# Tuning a minibinder against acylphosphatase

An arginine stood near the start of a helix in acylphosphatase, offering a positive charge beside an exposed stretch of backbone, with aromatic side chains nearby. A 77-residue minibinder lay across this site with two helices. All structures and binding outcomes here were predicted from computer models, and none was measured.

Target sequence: MNESHKSKGLHLMGEPEELKSVHIVVKGKVQAVGFRYFTWQTANVYRISGWVRNRIDGSVEIAAEGEKSDIHQFVKTIKKGSPFSRISNVSIYEYSEPRNYTQFEIRNSD

Starting binder: SFDWKDGLPGEEQEETLKNLVVQLKEQLKKMRKMHKSNKISGEMKSILEEEMEGIENYKEESKEEIEVVEALIEAEQ

Folding the sequences together gives this model.
Amino acid sequence: MNESHKSKGLHLMGEPEELKSVHIVVKGKVQAVGFRYFTWQTANVYRISGWVRNRIDGSVEIAAEGEKSDIHQFVKTIKKGSPFSRISNVSIYEYSEPRNYTQFEIRNSD
Amino acid sequence: SFDWKDGLPGEEQEETLKNLVVQLKEQLKKMRKMHKSNKISGEMKSILEEEMEGIENYKEESKEEIEVVEALIEAEQ
């Protein structure tokens, strides 16, 4: 006889996923509008680790690592932008492995 | 620069602009408070100065538009 027990995993919602680590490039009018500070503040709200910096081409580059749901909320909020920023494009690449950042920092421009 | 529409703002755009100006001022206030904190490194302090300067320069570049919005906010109080 087959056992009649179902896996408890099918009845329970999935647990939070492991760390998700993404690389984000934000284009538009996103420098000189407080966007790095806005990103840093947002990261703290959602418990995101990583960094943000201005690129010489005018874009803002972000590395972000955290739980999947927190990363989703972080990205959603970043897409709204800081006051008077104007976002034209957001490119996201997911790293295959965690980067293991310990805090979120603002880095100097490259 | 922010894409200010040609001519005067419409009713919906006006409310959005008022909210953005308020948010910008709140952002600057928080940055200034953090800048005065003893809990941040000299490097972070310098970066905050850079970001605050960027916002102030943006405000100067859009001074006329922002002043109009600020006057509208004040008139409603």
């Amino acid at each position: 006889m087959n056992e009649s027990h179902k896996s408890k995993g099918l009845h329970l919602m999935g647990e939070p996923e492991e760390l998700k680590s993404v690389h984000i490039v934000v284009k538009g009018k996103v420098q000189a509008v407080g966007f790095r500070y806005f990103t840093w503040q947002t990261a703290n709200v959602y418990r995101i680790s990583g960094w943000v910096r201005n690129r010489i081409d005018g874009s803002v580059e972000i590395a972000a690592e955290g739980e999947k749901s927190d990363i989703h909320q972080f990205v959603k909020t970043i897409k709204k932008g800081s006051p008077f920023s104007r976002i034209s494009n957001v490119s996201i690449y997911e790293y295959s492995e965690p980067r293991n950042y310990t805090q979120f920092e603002i880095r100097n421009s490259d | 620069s922010f894409d200010w529409k040609d001519g005067l703002p419409g009713e919906e755009q006006e409310e959005t602009l008022k909210n953005l100006v308020v948010q910008l001022k709140e952002q600057l206030k928080k940055m200034r408070k953090m800048h005065k904190s003893n809990k941040i490194s000299g490097e972070m302090k310098s970066i905050l100065e850079e970001e605050m300067e960027g916002i102030e320069n943006y405000k100067e570049e859009s001074k006329e538009e922002i002043e109009v919005v600020e006057a509208l906010i004040e008139a409603e109080q």

That arginine, the target's Arg36, formed salt bridges with Glu50 and Glu51 on the binder's second helix. The first helix ran along the target's Pro83, Phe84, Tyr37 and Trp40. Each binder variant was made from, and compared with, the best design so far, called the incumbent.

## Tyr58→Phe

Tyr58→Phe was predicted to be tolerated, and the incumbent stayed. Either ring on the second helix rested against the target's Phe84, suggesting that the hydroxyl added little in this setting.

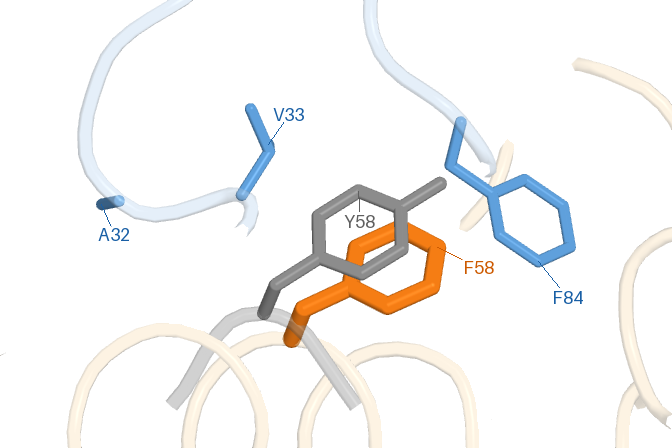
Tyr58→Phe, with the old side chain in gray, the new one in orange and target Ala32, Val33 and Phe84 in blue. In every panel, a dashed line is a polar contact in that particular model; the description keeps to bonds found in a majority of the models.

## Glu51→Asp

Predicted affinity fell with Glu51→Asp. Besides its salt bridge, the glutamate had hydrogen-bonded to the backbone of the target's Phe35 and Arg36. Aspartate keeps the charge but is one carbon shorter, which may have mattered in this design, though the variant could not be placed reliably.

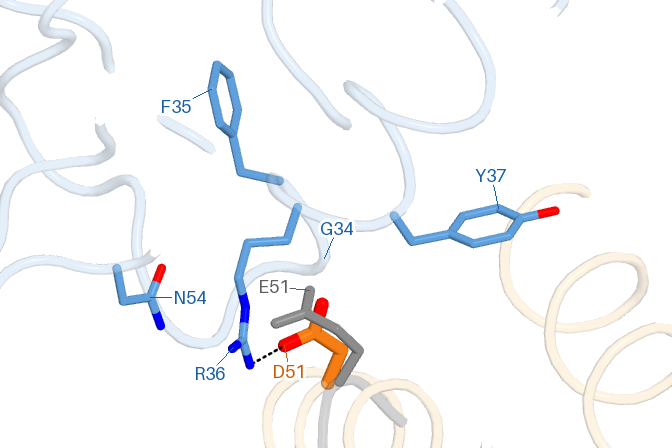
Glu51→Asp beside target Gly34, Phe35, Arg36 and Tyr37.

## Met31→Tyr

Met31→Tyr was expected to hurt badly. The methionine, on the first helix, had leaned on the target's Tyr37, and the variant had no trustworthy binding geometry. A rigid ring may have been too bulky for a space that suited a flexible chain.

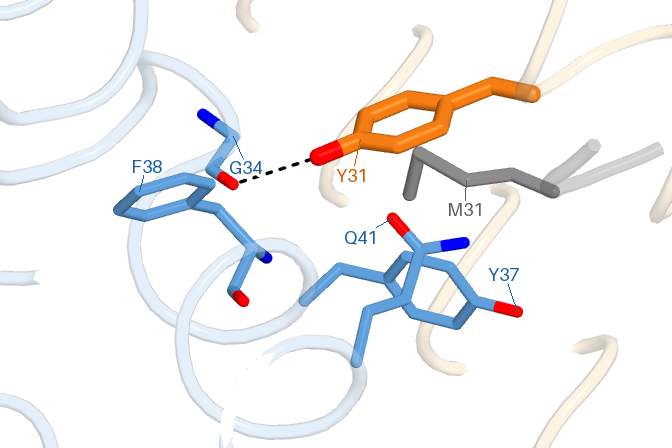
Met31→Tyr near target Tyr37, Phe38 and Gln41.

## Asp3→Gln + Lys30→Tyr + Gly54→Trp

Together, Asp3→Gln + Lys30→Tyr + Gly54→Trp were predicted to be severely damaging. Asp3, in a binder loop, had formed a salt bridge with the target's Arg86. Lys30 had only grazed target Tyr37 and Gln41, as Gly54 had target Ala32. Lost charge or added bulk could have been responsible, but the model was too uncertain to show new contacts, and no mutation could be singled out.

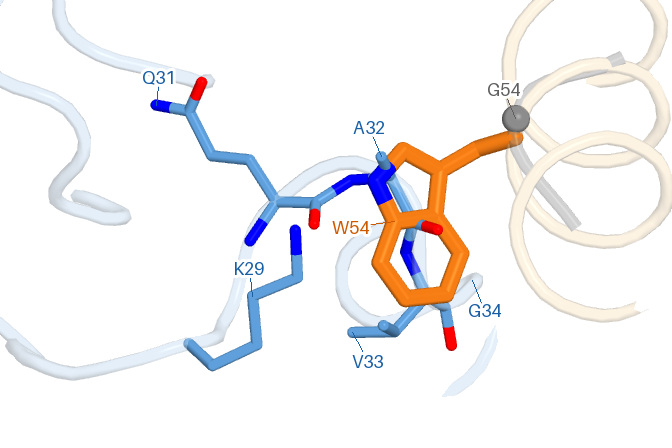
Gly54→Trp, overlaid on the earlier design's pose, near target Ala32, Val33 and Gly34.

## Gln23→Phe

With Gln23→Phe, predicted affinity dropped. This first-helix glutamine had lain against the target's Pro83. Aromatic rings often stack well on proline, but no dependable arrangement emerged here, leaving the cause unclear.

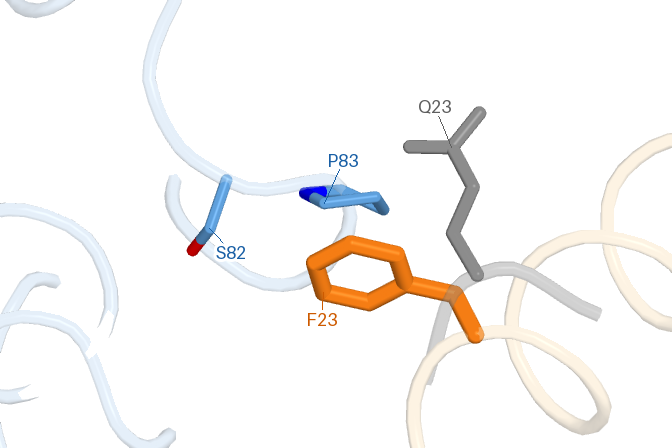
Gln23→Phe next to target Ser82 and Pro83.

## Gln27→Met

Gln27→Met raised predicted affinity sharply, and the variant became the incumbent. From the first helix, glutamine had touched the target's Tyr37 and hydrogen-bonded to its Gly34 backbone. Methionine gave up that bond but lay against both Tyr37 and Pro83. A nonpolar chain between the target's two rings plausibly outweighed the lost bond, as well as the loss of binder Asp3's salt bridge to target Arg86.

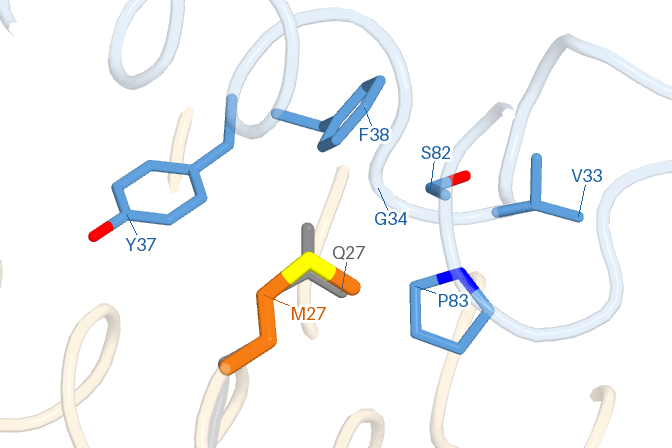
Gln27→Met among target Gly34, Tyr37, Phe38 and Pro83.

## Leu24→Lys + Glu50→Val + Tyr58→Asn

The combination Leu24→Lys + Glu50→Val + Tyr58→Asn was expected to hurt. Lys24 kept leucine's contacts with the target's Pro83 and Phe84 but brought a charge to that nonpolar patch. Val50 lost the salt bridge to target Arg36, and Asn58 touched target Lys29 in place of Phe84. Any of these could have contributed.

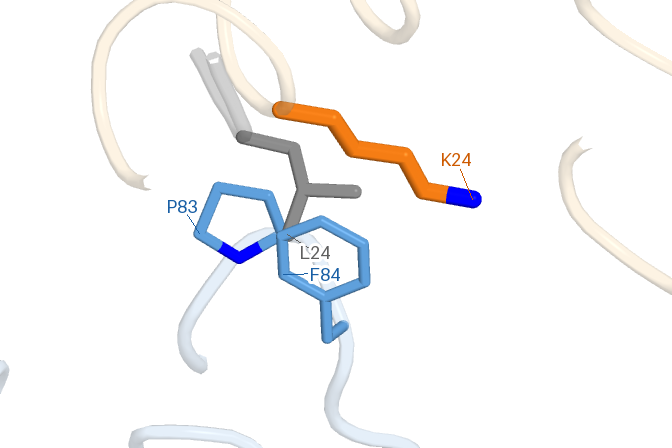
Leu24→Lys against target Pro83 and Phe84.

## Leu24→Ser + Met27→Gln + Met34→Leu

Predicted affinity held steady with Leu24→Ser + Met27→Gln + Met34→Leu, so the incumbent remained. Ser24 touched the target's Phe84 but not Pro83, Gln27 recovered its bond to the target backbone, and Leu34 met target Trp40 as methionine had. Since glutamine at 27 had fared much worse earlier, the other two first-helix mutations may have compensated.

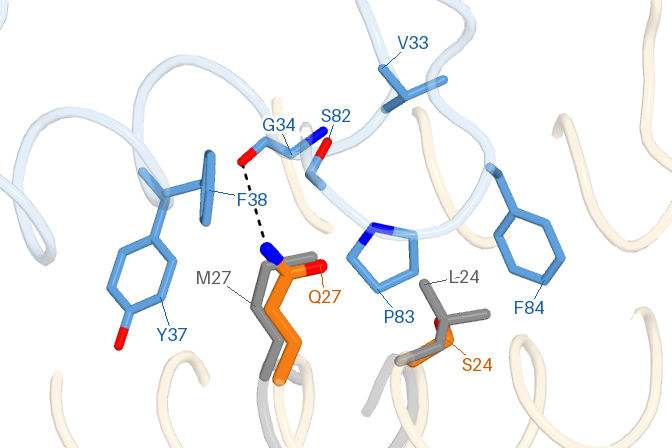
Met27→Gln and Leu24→Ser with target Gly34, Tyr37, Pro83 and Phe84.

## Met31→Val

Met31→Val was predicted to be damaging. Valine still reached the target's Tyr37, but it is shorter, and its branching near the backbone suits helices poorly. Taken with the tyrosine result, this suggested a preference for a long, pliable side chain.

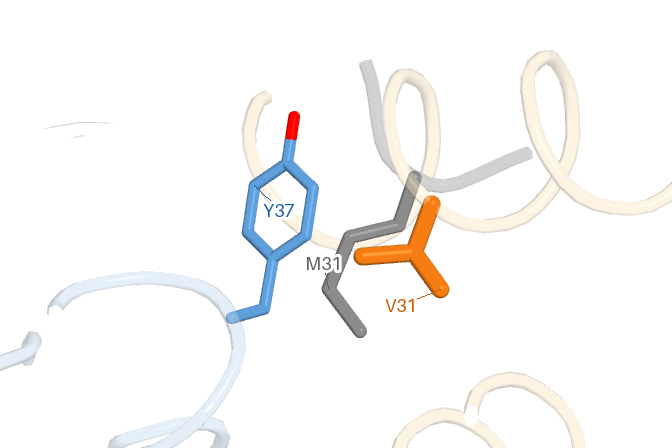
Met31→Val facing target Tyr37.

## Ile55→Leu

Predicted affinity fell steeply with Ile55→Leu. Both isomers, on the second helix, contacted the target's Val33 and Gly34. Elsewhere, binder Val21 lost touch with target Phe84, and binder Leu24 with target Pro83. The new shape may have shifted the first helix's fit, though the local contacts did not explain so large a drop.

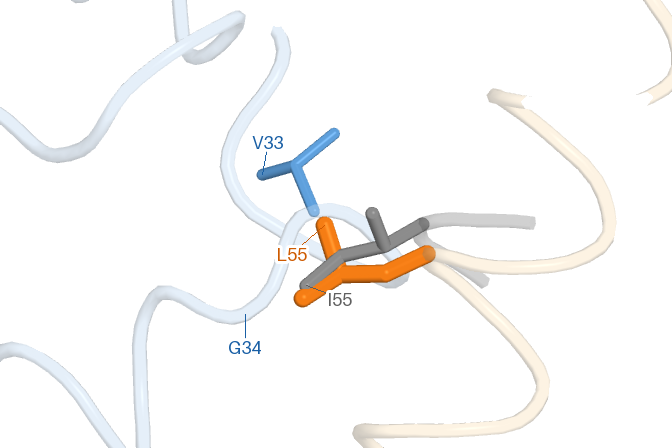
Ile55→Leu beside target Val33 and Gly34.

## Leu24→Ser + Met34→Leu + Ile47→Ala

Leu24→Ser + Met34→Leu + Ile47→Ala was predicted to be advantageous, and all three joined Met27 in a new incumbent. Ser24 retained the target's Pro83 and Phe84, Leu34 reached its Tyr37 as well as Trp40, and Ala47, on the second helix, stayed against its Ile106. Binder Asp6 also gained a salt bridge to target Arg86, and Met27 reached target Phe38. Smaller side chains may have let the helices settle differently, but the credit belonged to the set.

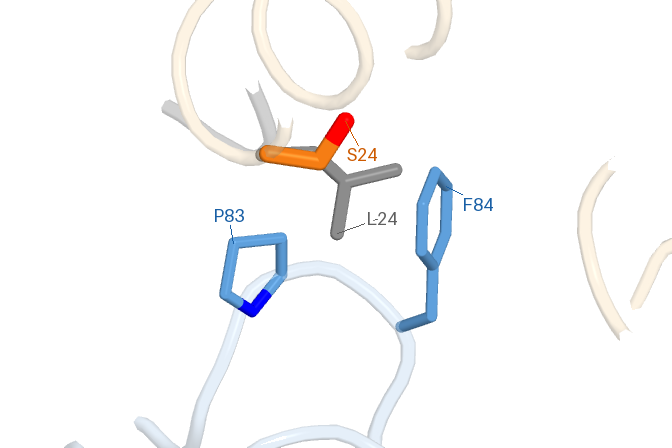
Leu24→Ser alongside target Pro83 and Phe84.

## Tyr58→Phe

On this incumbent, Tyr58→Phe lowered predicted affinity. Tyrosine now touched the target's Lys29 as well as Phe84, whereas phenylalanine kept only Phe84. Binder Asp6 also lost its salt bridge. The hydroxyl, dispensable earlier, seemed to have acquired a role near Lys29.

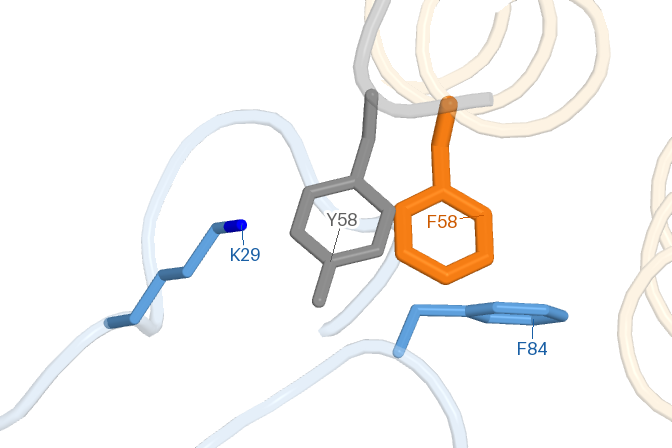
Tyr58→Phe with target Lys29 and Phe84.

## Glu51→Asp

This time Glu51→Asp was predicted to be tolerated, though it was not carried forward. Aspartate lost glutamate's hydrogen bonds to the target backbone from Ala32 to Arg36, while keeping the Arg36 salt bridge and the Gly34 contact. The charge apparently sufficed here, perhaps because the rest of the interface gave more support than at the start.

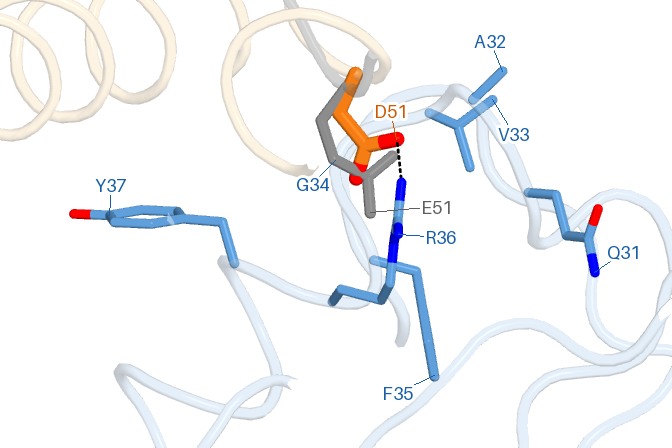
Glu51→Asp along the target stretch from Gln31 to Tyr37.

## Glu50→Asn

Glu50→Asn was expected neither to help nor to hurt, and the incumbent stood. A hydrogen bond to the target's Arg36 replaced the salt bridge. A neutral polar partner seemed enough, possibly because binder Glu51 still supplied a negative charge.

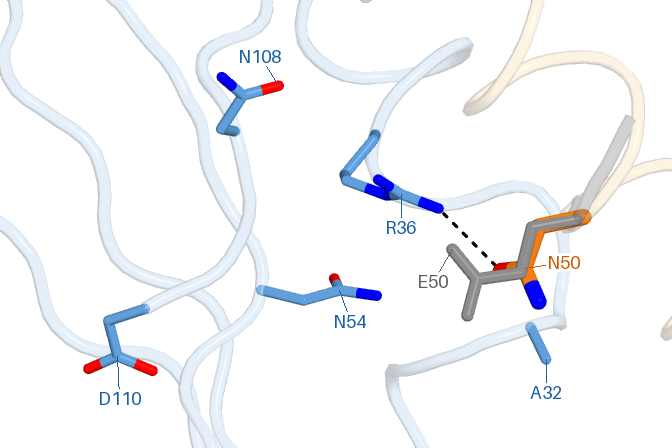
Glu50→Asn near target Arg36, Asn54 and Asn108.

## Glu51→Met

Predicted affinity plunged with Glu51→Met, and the model found no convincing way to seat the binder. Methionine is roughly as long as glutamate, but it can neither pair with the target's Arg36 nor match a carboxylate's hydrogen bonds to backbone. Alongside the aspartate variants, this implied that losing the acid cost more than shortening it.

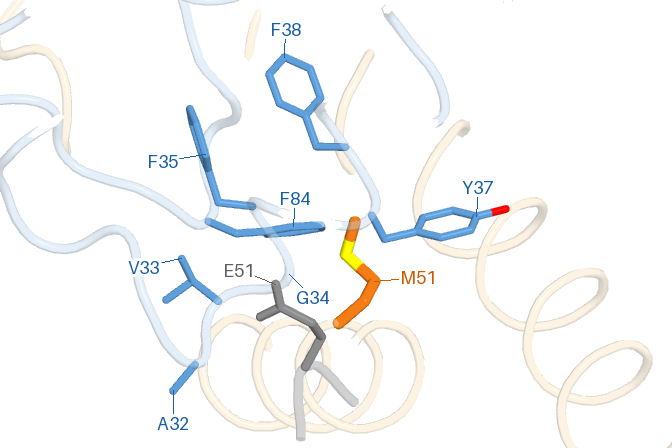
Glu51→Met near target Ala32, Val33, Gly34 and Phe35.

## Ala47→Leu

Ala47→Leu was expected to hurt. Leucine met the target's Ile106 just as alanine had, but binder Met27 lost target Phe38 and binder Leu34 lost target Tyr37. Extra bulk on the second helix may have eased the first away from those rings.

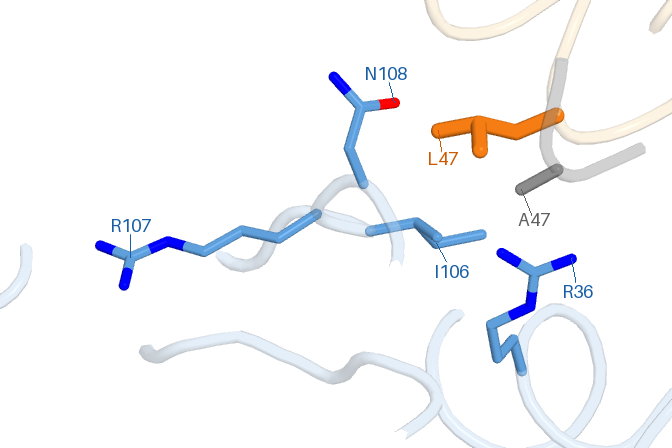
Ala47→Leu beside target Arg36, Ile106, Arg107 and Asn108.

## Asp3→Tyr

Asp3→Tyr left predicted affinity about level and was not kept. Aspartate had rested against the target's Arg86, while tyrosine hydrogen-bonded to it through the binder backbone. Binder Asp6 lost its salt bridge to the same arginine, suggesting that charge pairing from this loop was optional.

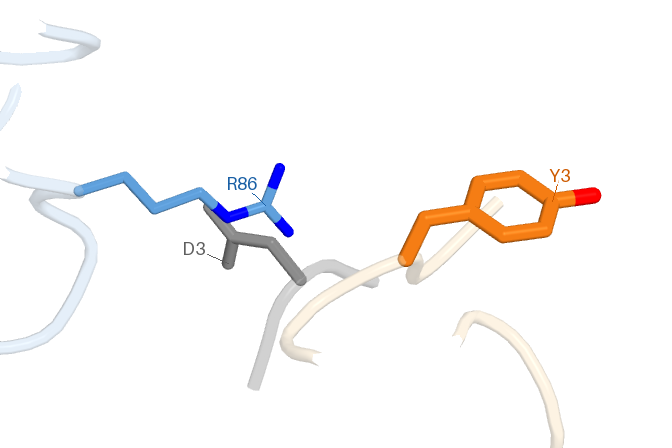
Asp3→Tyr next to target Arg86.

## Ile55→Leu

In this background, Ile55→Leu was predicted to be advantageous, and the variant became the incumbent. Both side chains contacted the target's Val33 and Phe84. Elsewhere, binder Gln23 and Met27 gained contact with Phe84 and binder Lys30 with target Tyr37, while Asp6 let go of target Arg86 and Ser24 of target Pro83. The same mutation had been very costly before positions 24, 34 and 47 changed, so its effect probably depended on how both helices sat.

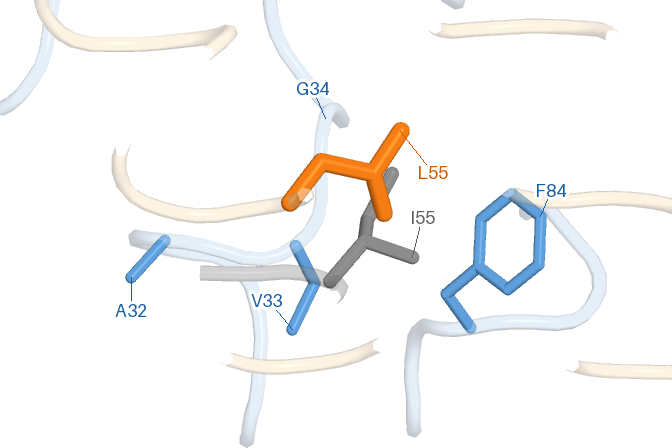
Ile55→Leu among target Ala32, Val33, Gly34 and Phe84.

## Leu24→Ser + Gln27→Met + Met34→Leu + Ile47→Ala + Ile55→Leu

The best design overall carried these five mutations, and its predicted affinity was far above that of the start, with a confidently modelled interface.

Final binder: SFDWKDGLPGEEQEETLKNLVVQSKEMLKKMRKLHKSNKISGEMKSALEEEMEGLENYKEESKEEIEVVEALIEAEQ

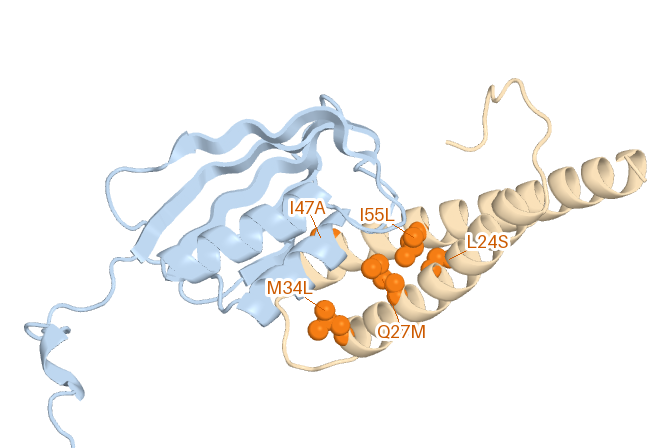
The whole final complex, with the target in pale blue, the binder in pale orange and side chains that differ from the start as orange spheres.

## What this target wants from a binder

The predictions favored an acid at binder position 51, facing the target's Arg36 and the backbone at the start of its helix, where free amide groups suit a negative charge. Glutamate was the safest choice, aspartate was tolerated in only one background, and methionine was heavily penalized. Neighboring position 50 accepted a neutral hydrogen-bonding side chain.

Around the target's Tyr37, Pro83 and Phe84, the models preferred flexible nonpolar packing, with methionine at binder positions 27 and 31. They disfavored tyrosine or valine at 31 and phenylalanine at 23. Against target Ile106, alanine at 47 did better than leucine, while serine at 24 and leucine at 34 were supported only in combination.

Near the target's Val33 and Phe84, the predictions favored keeping tyrosine at binder position 58 and a branched nonpolar residue at 55. Whether that meant leucine or isoleucine depended on the rest of the binder, so even a conservative mutation deserved another look once the interface had changed.